# Fitting a nanobody to a Rieske protein

A surface that mixes nonpolar patches with charged groups poses a chemical problem: a binder must cover the patches without stranding the charges away from water or a partner. The target here, a Rieske (2Fe-2S) protein from Flavobacteriaceae, presented such a surface across its strands and loops. All structures and judgments of binding below were computed rather than measured.

Target sequence: MNFRFQLNLNLPEYNDLQFPGNSYATYNHGVRGVVIYNINNQQYAAFELSDPNHPPSSCSGMTVNGVIASCGCDDNEYNVITGELVDGEGEYTMQPYRVQRSGDLLEVFN

Starting nanobody: QVQLVESGGGLVQPGGSLRLSCAASGSIDSFFIMGWYRQAPGKQRELVAHILNNGIKIYADSVKGRFTISRDNAKNTVYLQMNSLKPEDTAVYYCNERKLLPSPGVSSRVRFHKSWGQGTQVTVSS

Modelled complex:
Amino acid sequence: MNFRFQLNLNLPEYNDLQFPGNSYATYNHGVRGVVIYNINNQQYAAFELSDPNHPPSSCSGMTVNGVIASCGCDDNEYNVITGELVDGEGEYTMQPYRVQRSGDLLEVFN
Amino acid sequence: QVQLVESGGGLVQPGGSLRLSCAASGSIDSFFIMGWYRQAPGKQRELVAHILNNGIKIYADSVKGRFTISRDNAKNTVYLQMNSLKPEDTAVYYCNERKLLPSPGVSSRVRFHKSWGQGTQVTVSS
Repeated sequence: MNFRFQLNLNLPEYNDLQFPGNSYATYNHGVRGVVIYNINNQQYAAFELSDPNHPPSSCSGMTVNGVIASCGCDDNEYNVITGELVDGEGEYTMQPYRVQRSGDLLEVFN
Repeated sequence: QVQLVESGGGLVQPGGSLRLSCAASGSIDSFFIMGWYRQAPGKQRELVAHILNNGIKIYADSVKGRFTISRDNAKNTVYLQMNSLKPEDTAVYYCNERKLLPSPGVSSRVRFHKSWGQGTQVTVSS
């Protein structure tokens, strides 16, 4: 199943993604949302916000503060750069997405 | 191929302190993330701390306020200062580096080259 969307980084809502070290979360895409982190203006980390160690539910969409994604169902927290569990329990890391930047257009897909 | 060597482990009483070192065989300037992990017998390896190349530090909740990660690029070394040690901190501690790899082709996923040290034992016992 194809999953693909684009962000225009010139728009005020997305402009922070032009700066390395910033993250942006959207809940209009993916299973429970997508977080994107700007590594160096060429490469970006992107992950699904559905907690990989919890069945999908109304509370399993994670919220993002800085570089930490936190599950609403339990104490699971993840590093949004690597997808790794920082706290909590589970075997799985966050589901990664691919990102490609062309000029000021950022494309996120699976 | 970069090599990482941990040192500074040992036996310490509860409430004590240790400083772990992770010496790299080459420059750490290109390492995007350096981290410390630990594994106790019968448990999964867990993240203890990351330090990013921009200075952001991430800690597991169980060590916040007690452990501090730092790096010294001139010495190609990453440190973990461990204070107020508890028996629950007993584990083999591993350092890890992540170097950002170039994106291949027209579609890409962020990828890191990873290297691990051989580990250093920390034992907290009265």

Numbering is sequential along each chain and follows no antibody scheme. Every replacement was in the binder, and each mutant was made from, and compared with, the best design so far, called the working design.

## Val106 to Pro and Ser107 to Ala

In the binder's CDR3 loop, Val106 grazed target Gln100, and Ser107 rested against target Phe109. The mutant was predicted to be better able to bind and became the working design. Pro106 lightly touched target Val99 and Gln100, while Ala107 kept the phenylalanine contact. Proline may have stiffened the loop, or alanine may have suited the aromatic ring better.

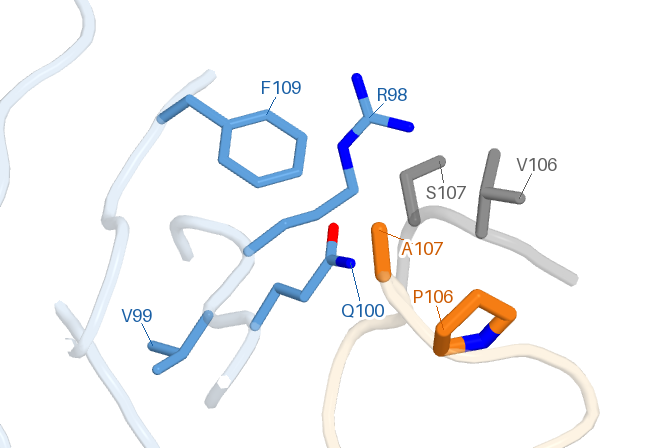
Val106 to Pro and Ser107 to Ala, with old side chains gray, new ones orange, and target Arg98, Val99, Gln100 and Phe109 blue. Here and below, any dashes link polar atoms that lie close in one sampled model; the text follows the consensus of the predictions, so the two can differ.

## Asn54 to Lys and Leu100 to Gln

Asn54 in CDR2 brushed target Gly21 and Tyr37, and Leu100 in CDR3 lay against target Ile39 and Gln43. The predicted effect was much weaker binding. No reliable complex emerged, but a polar amide may have been a poor cover for the target's isoleucine.

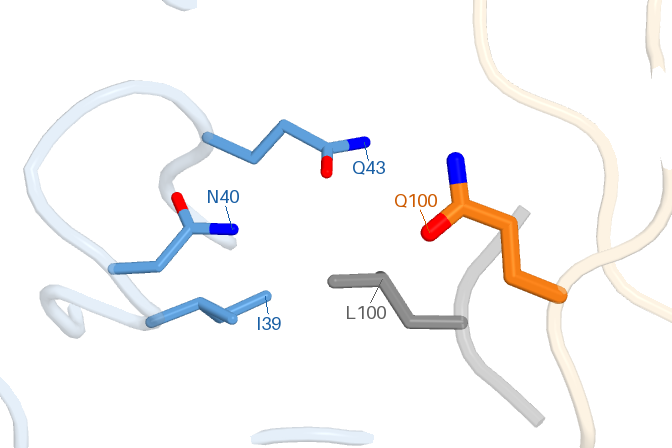
Leu100 to Gln, overlaid on the earlier pose, with target Ile39, Asn40 and Gln43.

## Ser103 to Pro and Arg109 to Ile

In CDR3, Ser103 just reached target Gln43, and Arg109 leaned on target Pro96. The mutant was modelled as sticking better than the working design, and both replacements were carried forward. Pro103 settled against target Gln43, Ile109 met target Pro96 and Arg98, and binder Ser108 gained a backbone-to-backbone hydrogen bond with target Val99. Removing a positive charge near the target's arginine plausibly helped, as might a stiffer loop.

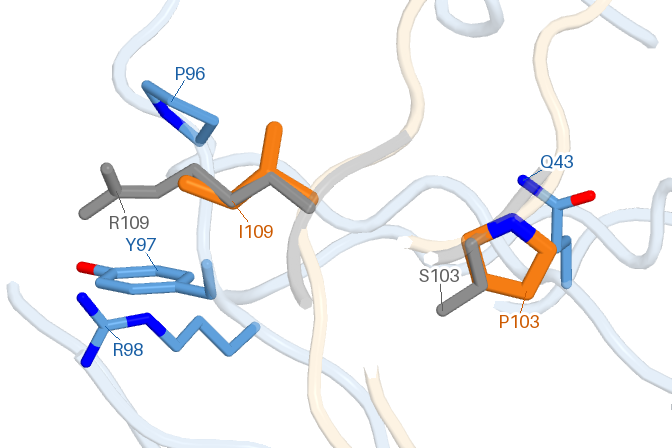
Ser103 to Pro and Arg109 to Ile, with target Gln43, Pro96, Tyr97 and Arg98.

## Ser108 to Val and Val110 to Pro

Ser108 made that backbone bond, while Val110, also in CDR3, nestled among target Ile39, Tyr44 and Ala45. After these replacements, the binder was expected to bind far more loosely. It could not be placed with confidence; proline, which restricts the backbone and lacks an amide hydrogen, may have distorted this segment.

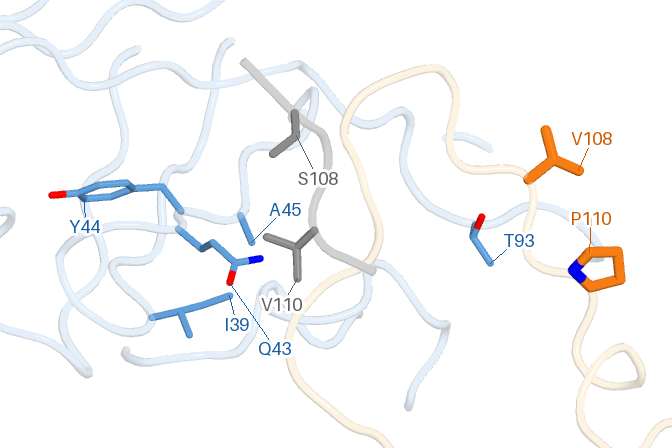
Ser108 to Val and Val110 to Pro, overlaid on the earlier pose, with target Ile39, Tyr44 and Ala45.

## Ile58 to Asp and Phe112 to Ile

Ile58 in CDR2 covered target Val67, Asn79 and Val86, and Phe112 in CDR3 skimmed target Ile81 and Thr82. The mutant was predicted to be far less able to bind. Its placement was uncertain, though burying a carboxylate between valines would probably be costly.

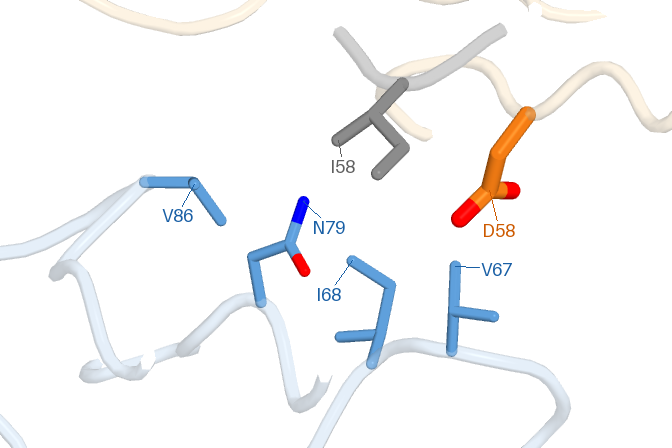
Ile58 to Asp, with target Val67, Ile68, Asn79 and Val86.

## Arg98 to Gln and Phe112 to Pro

Binder Arg98 in CDR3 formed a salt bridge with target Glu84, while Phe112 bordered target Ile81 and Thr82. The computed effect was weaker binding. Gln98 only grazed target Thr82 and Glu84, and Pro112 made no lasting contact. Binder Asn54 gained a hydrogen bond to target Tyr37, but contacts with target Gln43 and Val86 were lost. The missing charge pair or a proline-distorted loop could have been responsible.

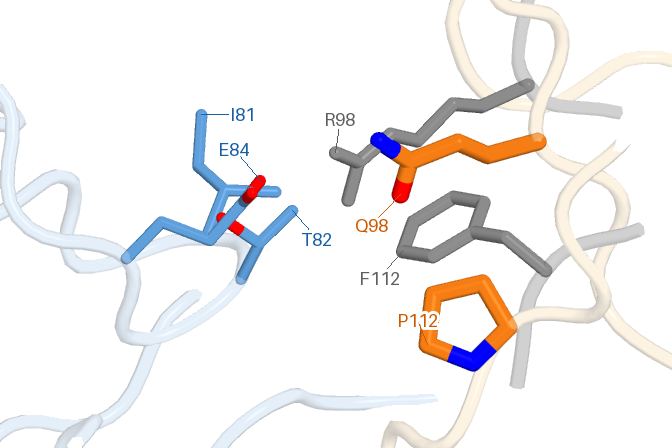
Arg98 to Gln and Phe112 to Pro, with target Ile81, Thr82 and Glu84.

## Leu100 to Ser and Pro106 to Ile

Leu100 covered target Ile39 and Gln43, and Pro106 brushed target Val99 and Gln100. The mutant was modelled as sticking far worse than the working design. No dependable contacts could be assigned, but serine was probably too small and polar to stand in for leucine, and the loop may also have missed its proline.

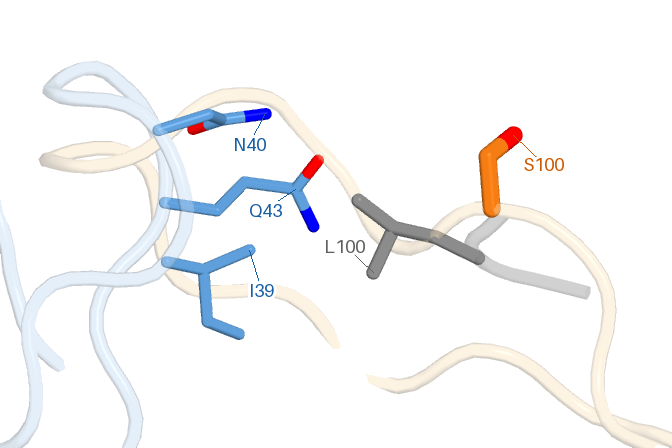
Leu100 to Ser, overlaid on the earlier pose, with target Ile39, Asn40 and Gln43.

## Arg98 to Gly and Pro106 to Ile

Binder Arg98 paired with target Glu84, while Pro106 skimmed target Val99 and Gln100. After the replacements, looser binding was expected. Gly98 made no steady contact, and Ile106 grazed target Arg98. Binder Ala107 lost its packing and Ser108 its backbone bond. Together with the salt bridge, these losses apparently outweighed gains that included a hydrogen bond from binder His50 to target Glu84.

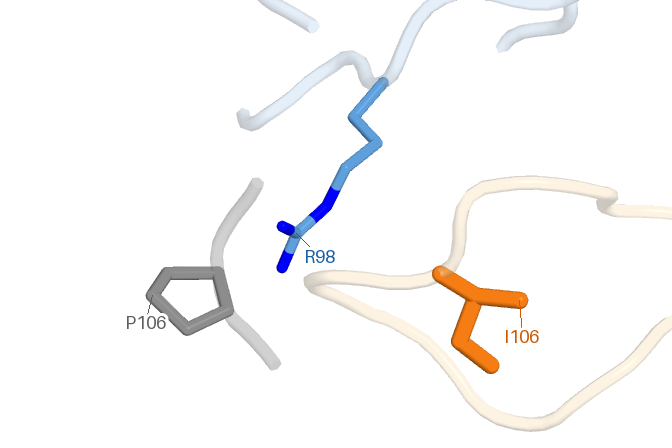
Pro106 to Ile beside target Arg98, with the old binder overlaid on the new pose.

## Ile33 to Leu and Phe112 to Leu

Ile33 in CDR1 just reached target Thr82, and Phe112 brushed target Ile81 and Thr82. The mutant was predicted to be about as able to bind and was not kept. Both leucines grazed target Thr82, with Leu33 also reaching target Asn79, and some contacts shifted elsewhere. These peripheral positions seemed to tolerate leucine.

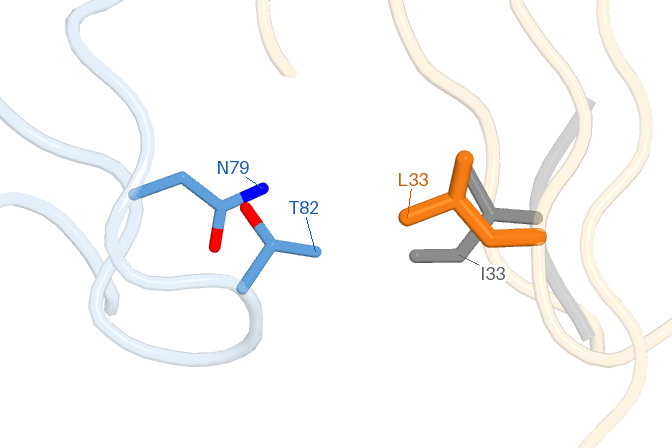
Ile33 to Leu, with target Asn79 and Thr82.

## Ser108 to Val and Val110 to Tyr

Ser108 bonded to the backbone of target Val99, and Val110 sat among target Ile39, Tyr44 and Ala45. The predicted effect was much weaker binding. Tyr110 kept those neighbors and added a hydrogen bond to the backbone of target Ile81, but Val108 lacked the backbone pairing. The bulky ring may have pried the segment away, or valine may have fitted poorly at 108.

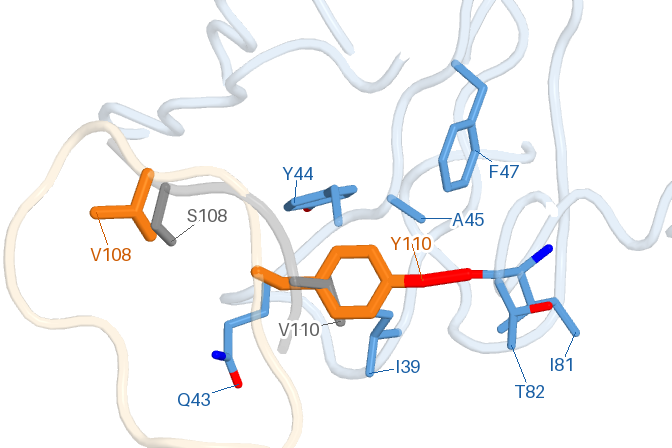
Ser108 to Val and Val110 to Tyr, with target Ile39, Tyr44, Ala45 and Ile81.

## Pro106 to Thr and Phe112 to Gly

Pro106 lightly touched target Val99 and Gln100, as Phe112 did target Ile81 and Thr82. The mutant was modelled as sticking far worse than the working design. Thr106 now brushed target Tyr44, Gly112 had no steady partner, and the loop lost its hold on target Phe109 and Val99. Added flexibility was a plausible cause, since residues with little contact can still shape a loop.

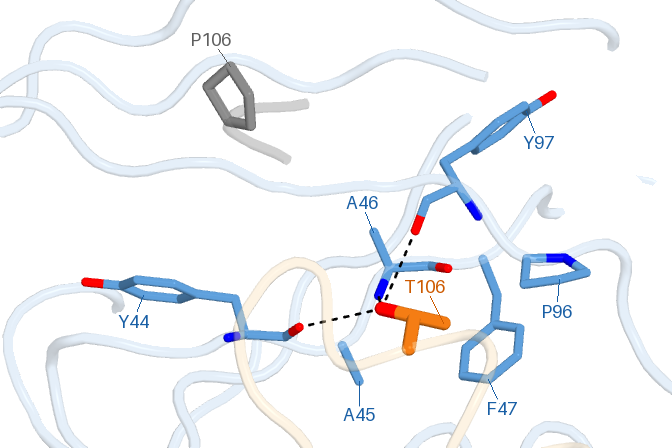
Pro106 to Thr near target Tyr44, Ala45 and Pro96, with the old binder overlaid on the new pose.

## Ser108 to Ala and Phe112 to His

Ser108 paired with the backbone of target Val99, and Phe112 bordered target Ile81 and Thr82. After the replacements, the binder was expected to bind far more loosely. His112 kept the light contacts, but Ala108 lost the hydrogen bond. Because that bond involved only backbone atoms, the replacements presumably acted through loop shape.

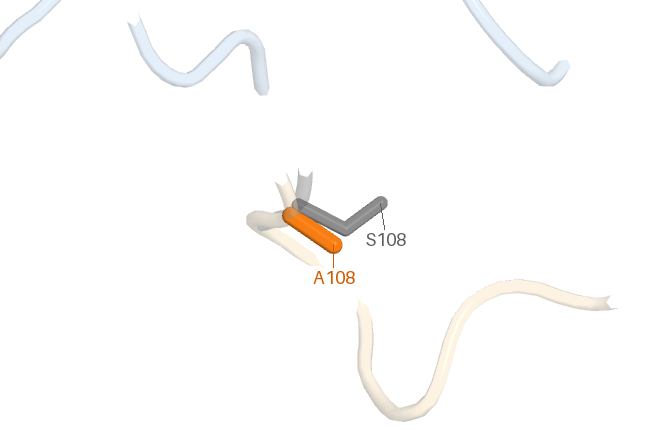
Ser108 to Ala, with no target residue close enough to be drawn.

## Leu52 to Tyr and Ile58 to Thr

In CDR2, Leu52 rested on target Ile81, and Ile58 on target Val67, Asn79 and Val86. The mutant was predicted to be about as able to bind and was set aside. Thr58 merely grazed target Val67, while Tyr52 covered target Val67 and Ile81 and hydrogen-bonded to target Asn79. Binder Tyr37 and His50 lost their hydrogen bonds. Gains and losses apparently cancelled.

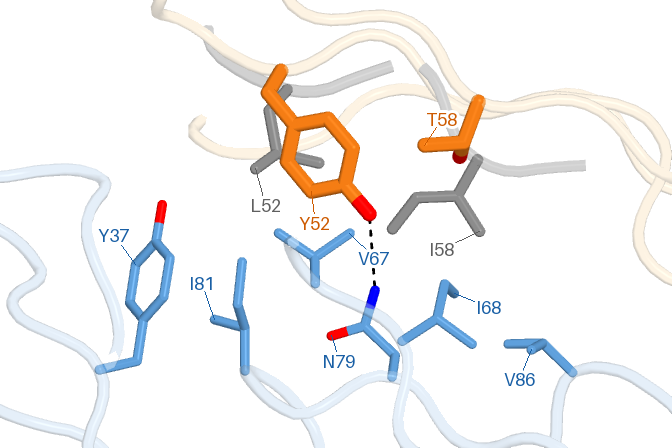
Leu52 to Tyr and Ile58 to Thr, with target Val67, Asn79, Ile81 and Val86.

## Asn54 to Gln and Val110 to Ser

Asn54 skimmed target Gly21 and Tyr37, and Val110 fitted against target Ile39, Tyr44 and Ala45. The computed effect was much weaker binding. No convincing complex was found, perhaps because serine brought a hydroxyl to a largely nonpolar patch.

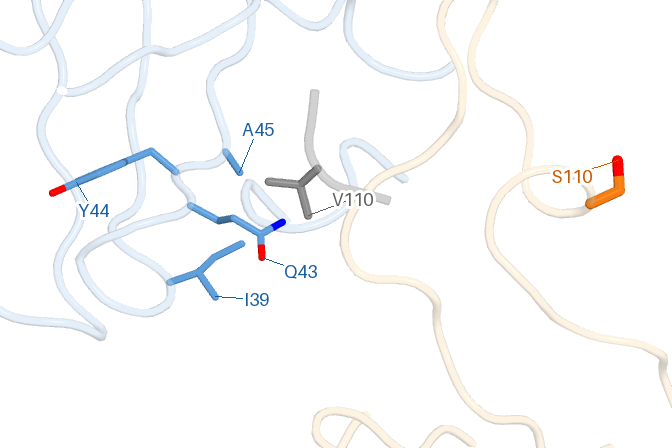
Val110 to Ser, overlaid on the earlier pose, with target Ile39, Tyr44 and Ala45.

## Leu100 to Ser and Val110 to Ser

Leu100 and Val110 shared target Ile39 and between them covered target Gln43, Tyr44 and Ala45. The mutant was modelled as sticking far worse than the working design. It had no reliable placement, probably because both nonpolar partners of that isoleucine were gone.

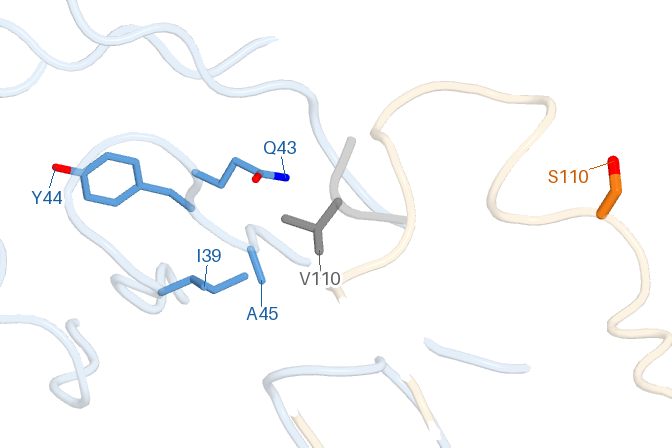
Val110 to Ser, superimposed on the earlier pose, with target Ile39, Gln43, Tyr44 and Ala45.

## Leu101 to Arg and Val110 to Leu

Leu101 in CDR3 made a backbone hydrogen bond to target Gln43, and Val110 contacted target Ile39, Tyr44 and Ala45. After the replacements, far looser binding was expected. There were no trustworthy contacts to explain this. Leucine may have fitted less well than the compact valine, or arginine may have disturbed the loop.

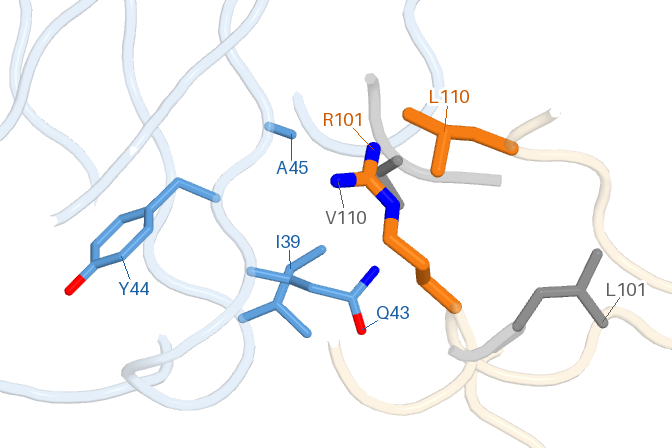
Leu101 to Arg and Val110 to Leu, overlaid on the earlier pose, with target Ile39, Gln43, Tyr44 and Ala45.

## Tyr59 to Phe and Leu100 to Asn

Tyr59 in CDR2 brushed target Val86, and Leu100 lay on target Ile39 and Gln43. The mutant was predicted to be far less able to bind. Its pose was unresolved, but since asparagine resembles leucine in shape, polarity was a likely cause.

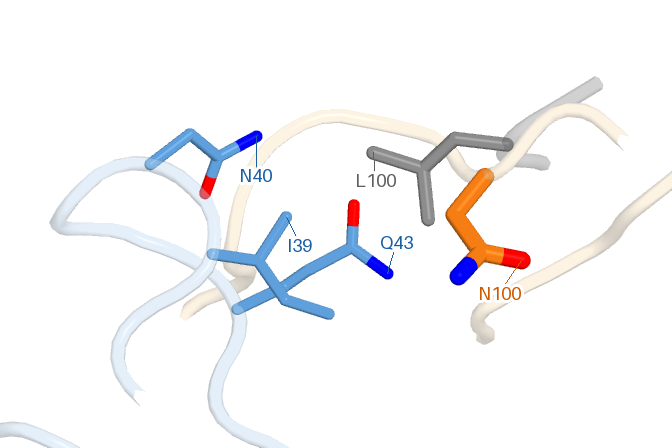
Leu100 to Asn, overlaid on the earlier pose, with target Ile39, Asn40 and Gln43.

## Leu52 to Ile and Ile58 to Met

Leu52 met target Ile81, and Ile58 met target Val67, Asn79 and Val86. Predicted binding was neither clearly stronger nor weaker, so the working design stood. Ile52 kept the same partner, while Met58 exchanged target Val86 for target Ile68. This patch seemed to accept different nonpolar shapes.

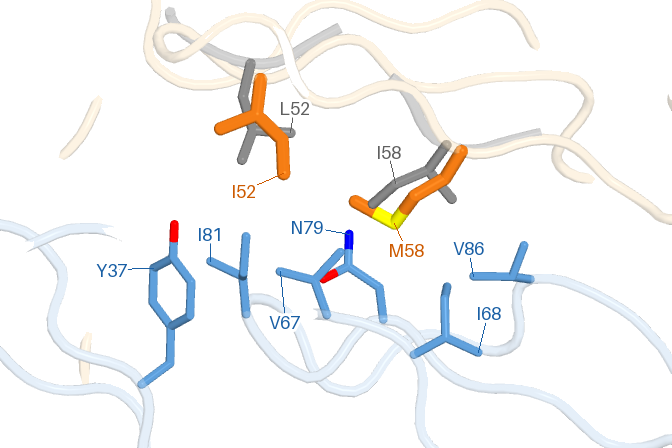
Leu52 to Ile and Ile58 to Met, with target Val67, Ile68, Asn79, Ile81 and Val86.

## Arg98 to Thr and Phe112 to Leu

Binder Arg98 bridged to target Glu84, and Phe112 grazed target Ile81 and Thr82. The mutant was modelled as sticking about as well as the working design and was not adopted. Thr98 made no lasting contact, but Leu112 settled on target Thr82, and binder Lys114 took over the salt bridge. That substitute charge may explain why the arginine was dispensable here.

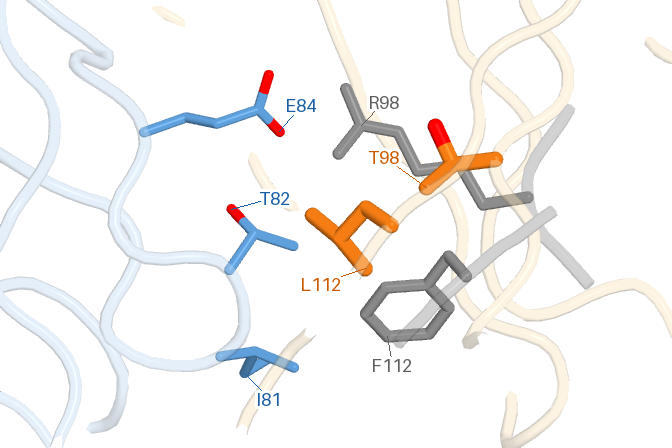
Arg98 to Thr and Phe112 to Leu, with target Ile81, Thr82 and Glu84.

## The final design

The best design carried Ser103 to Pro, Val106 to Pro, Ser107 to Ala and Arg109 to Ile, all in CDR3. It was predicted to bind far better than the starting nanobody, although its interface was modelled with only moderate confidence.

Final sequence: QVQLVESGGGLVQPGGSLRLSCAASGSIDSFFIMGWYRQAPGKQRELVAHILNNGIKIYADSVKGRFTISRDNAKNTVYLQMNSLKPEDTAVYYCNERKLLPPPGPASIVRFHKSWGQGTQVTVSS

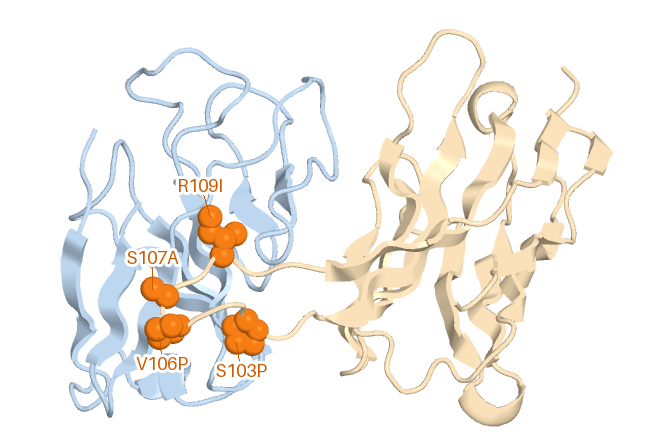
The final complex, with the target pale blue, the binder pale orange, and side chains that differ from the start as orange spheres.

## What this target wants from a binder

Because replacements came in pairs, preferences at single positions remain inferences. The predictions favored binder Leu100 and Val110 as nonpolar cover for target Ile39. They also favored a CDR3 with prolines at 103 and 106, alanine at 107 against target Phe109, uncharged isoleucine at 109 beside target Arg98, and Ser108 bonded to the backbone of target Val99.

Target Glu84 appeared to want a positive partner, whether binder Arg98 or Lys114. Binder positions 52 and 58 were more permissive, provided that between them they covered target Val67 and Ile81, and position 112 accepted phenylalanine or leucine.

The predictions argued against polar residues at binder position 100, departures from valine at 110, a negative charge at 58, and replacements that pulled the CDR3 backbone away from target Val99.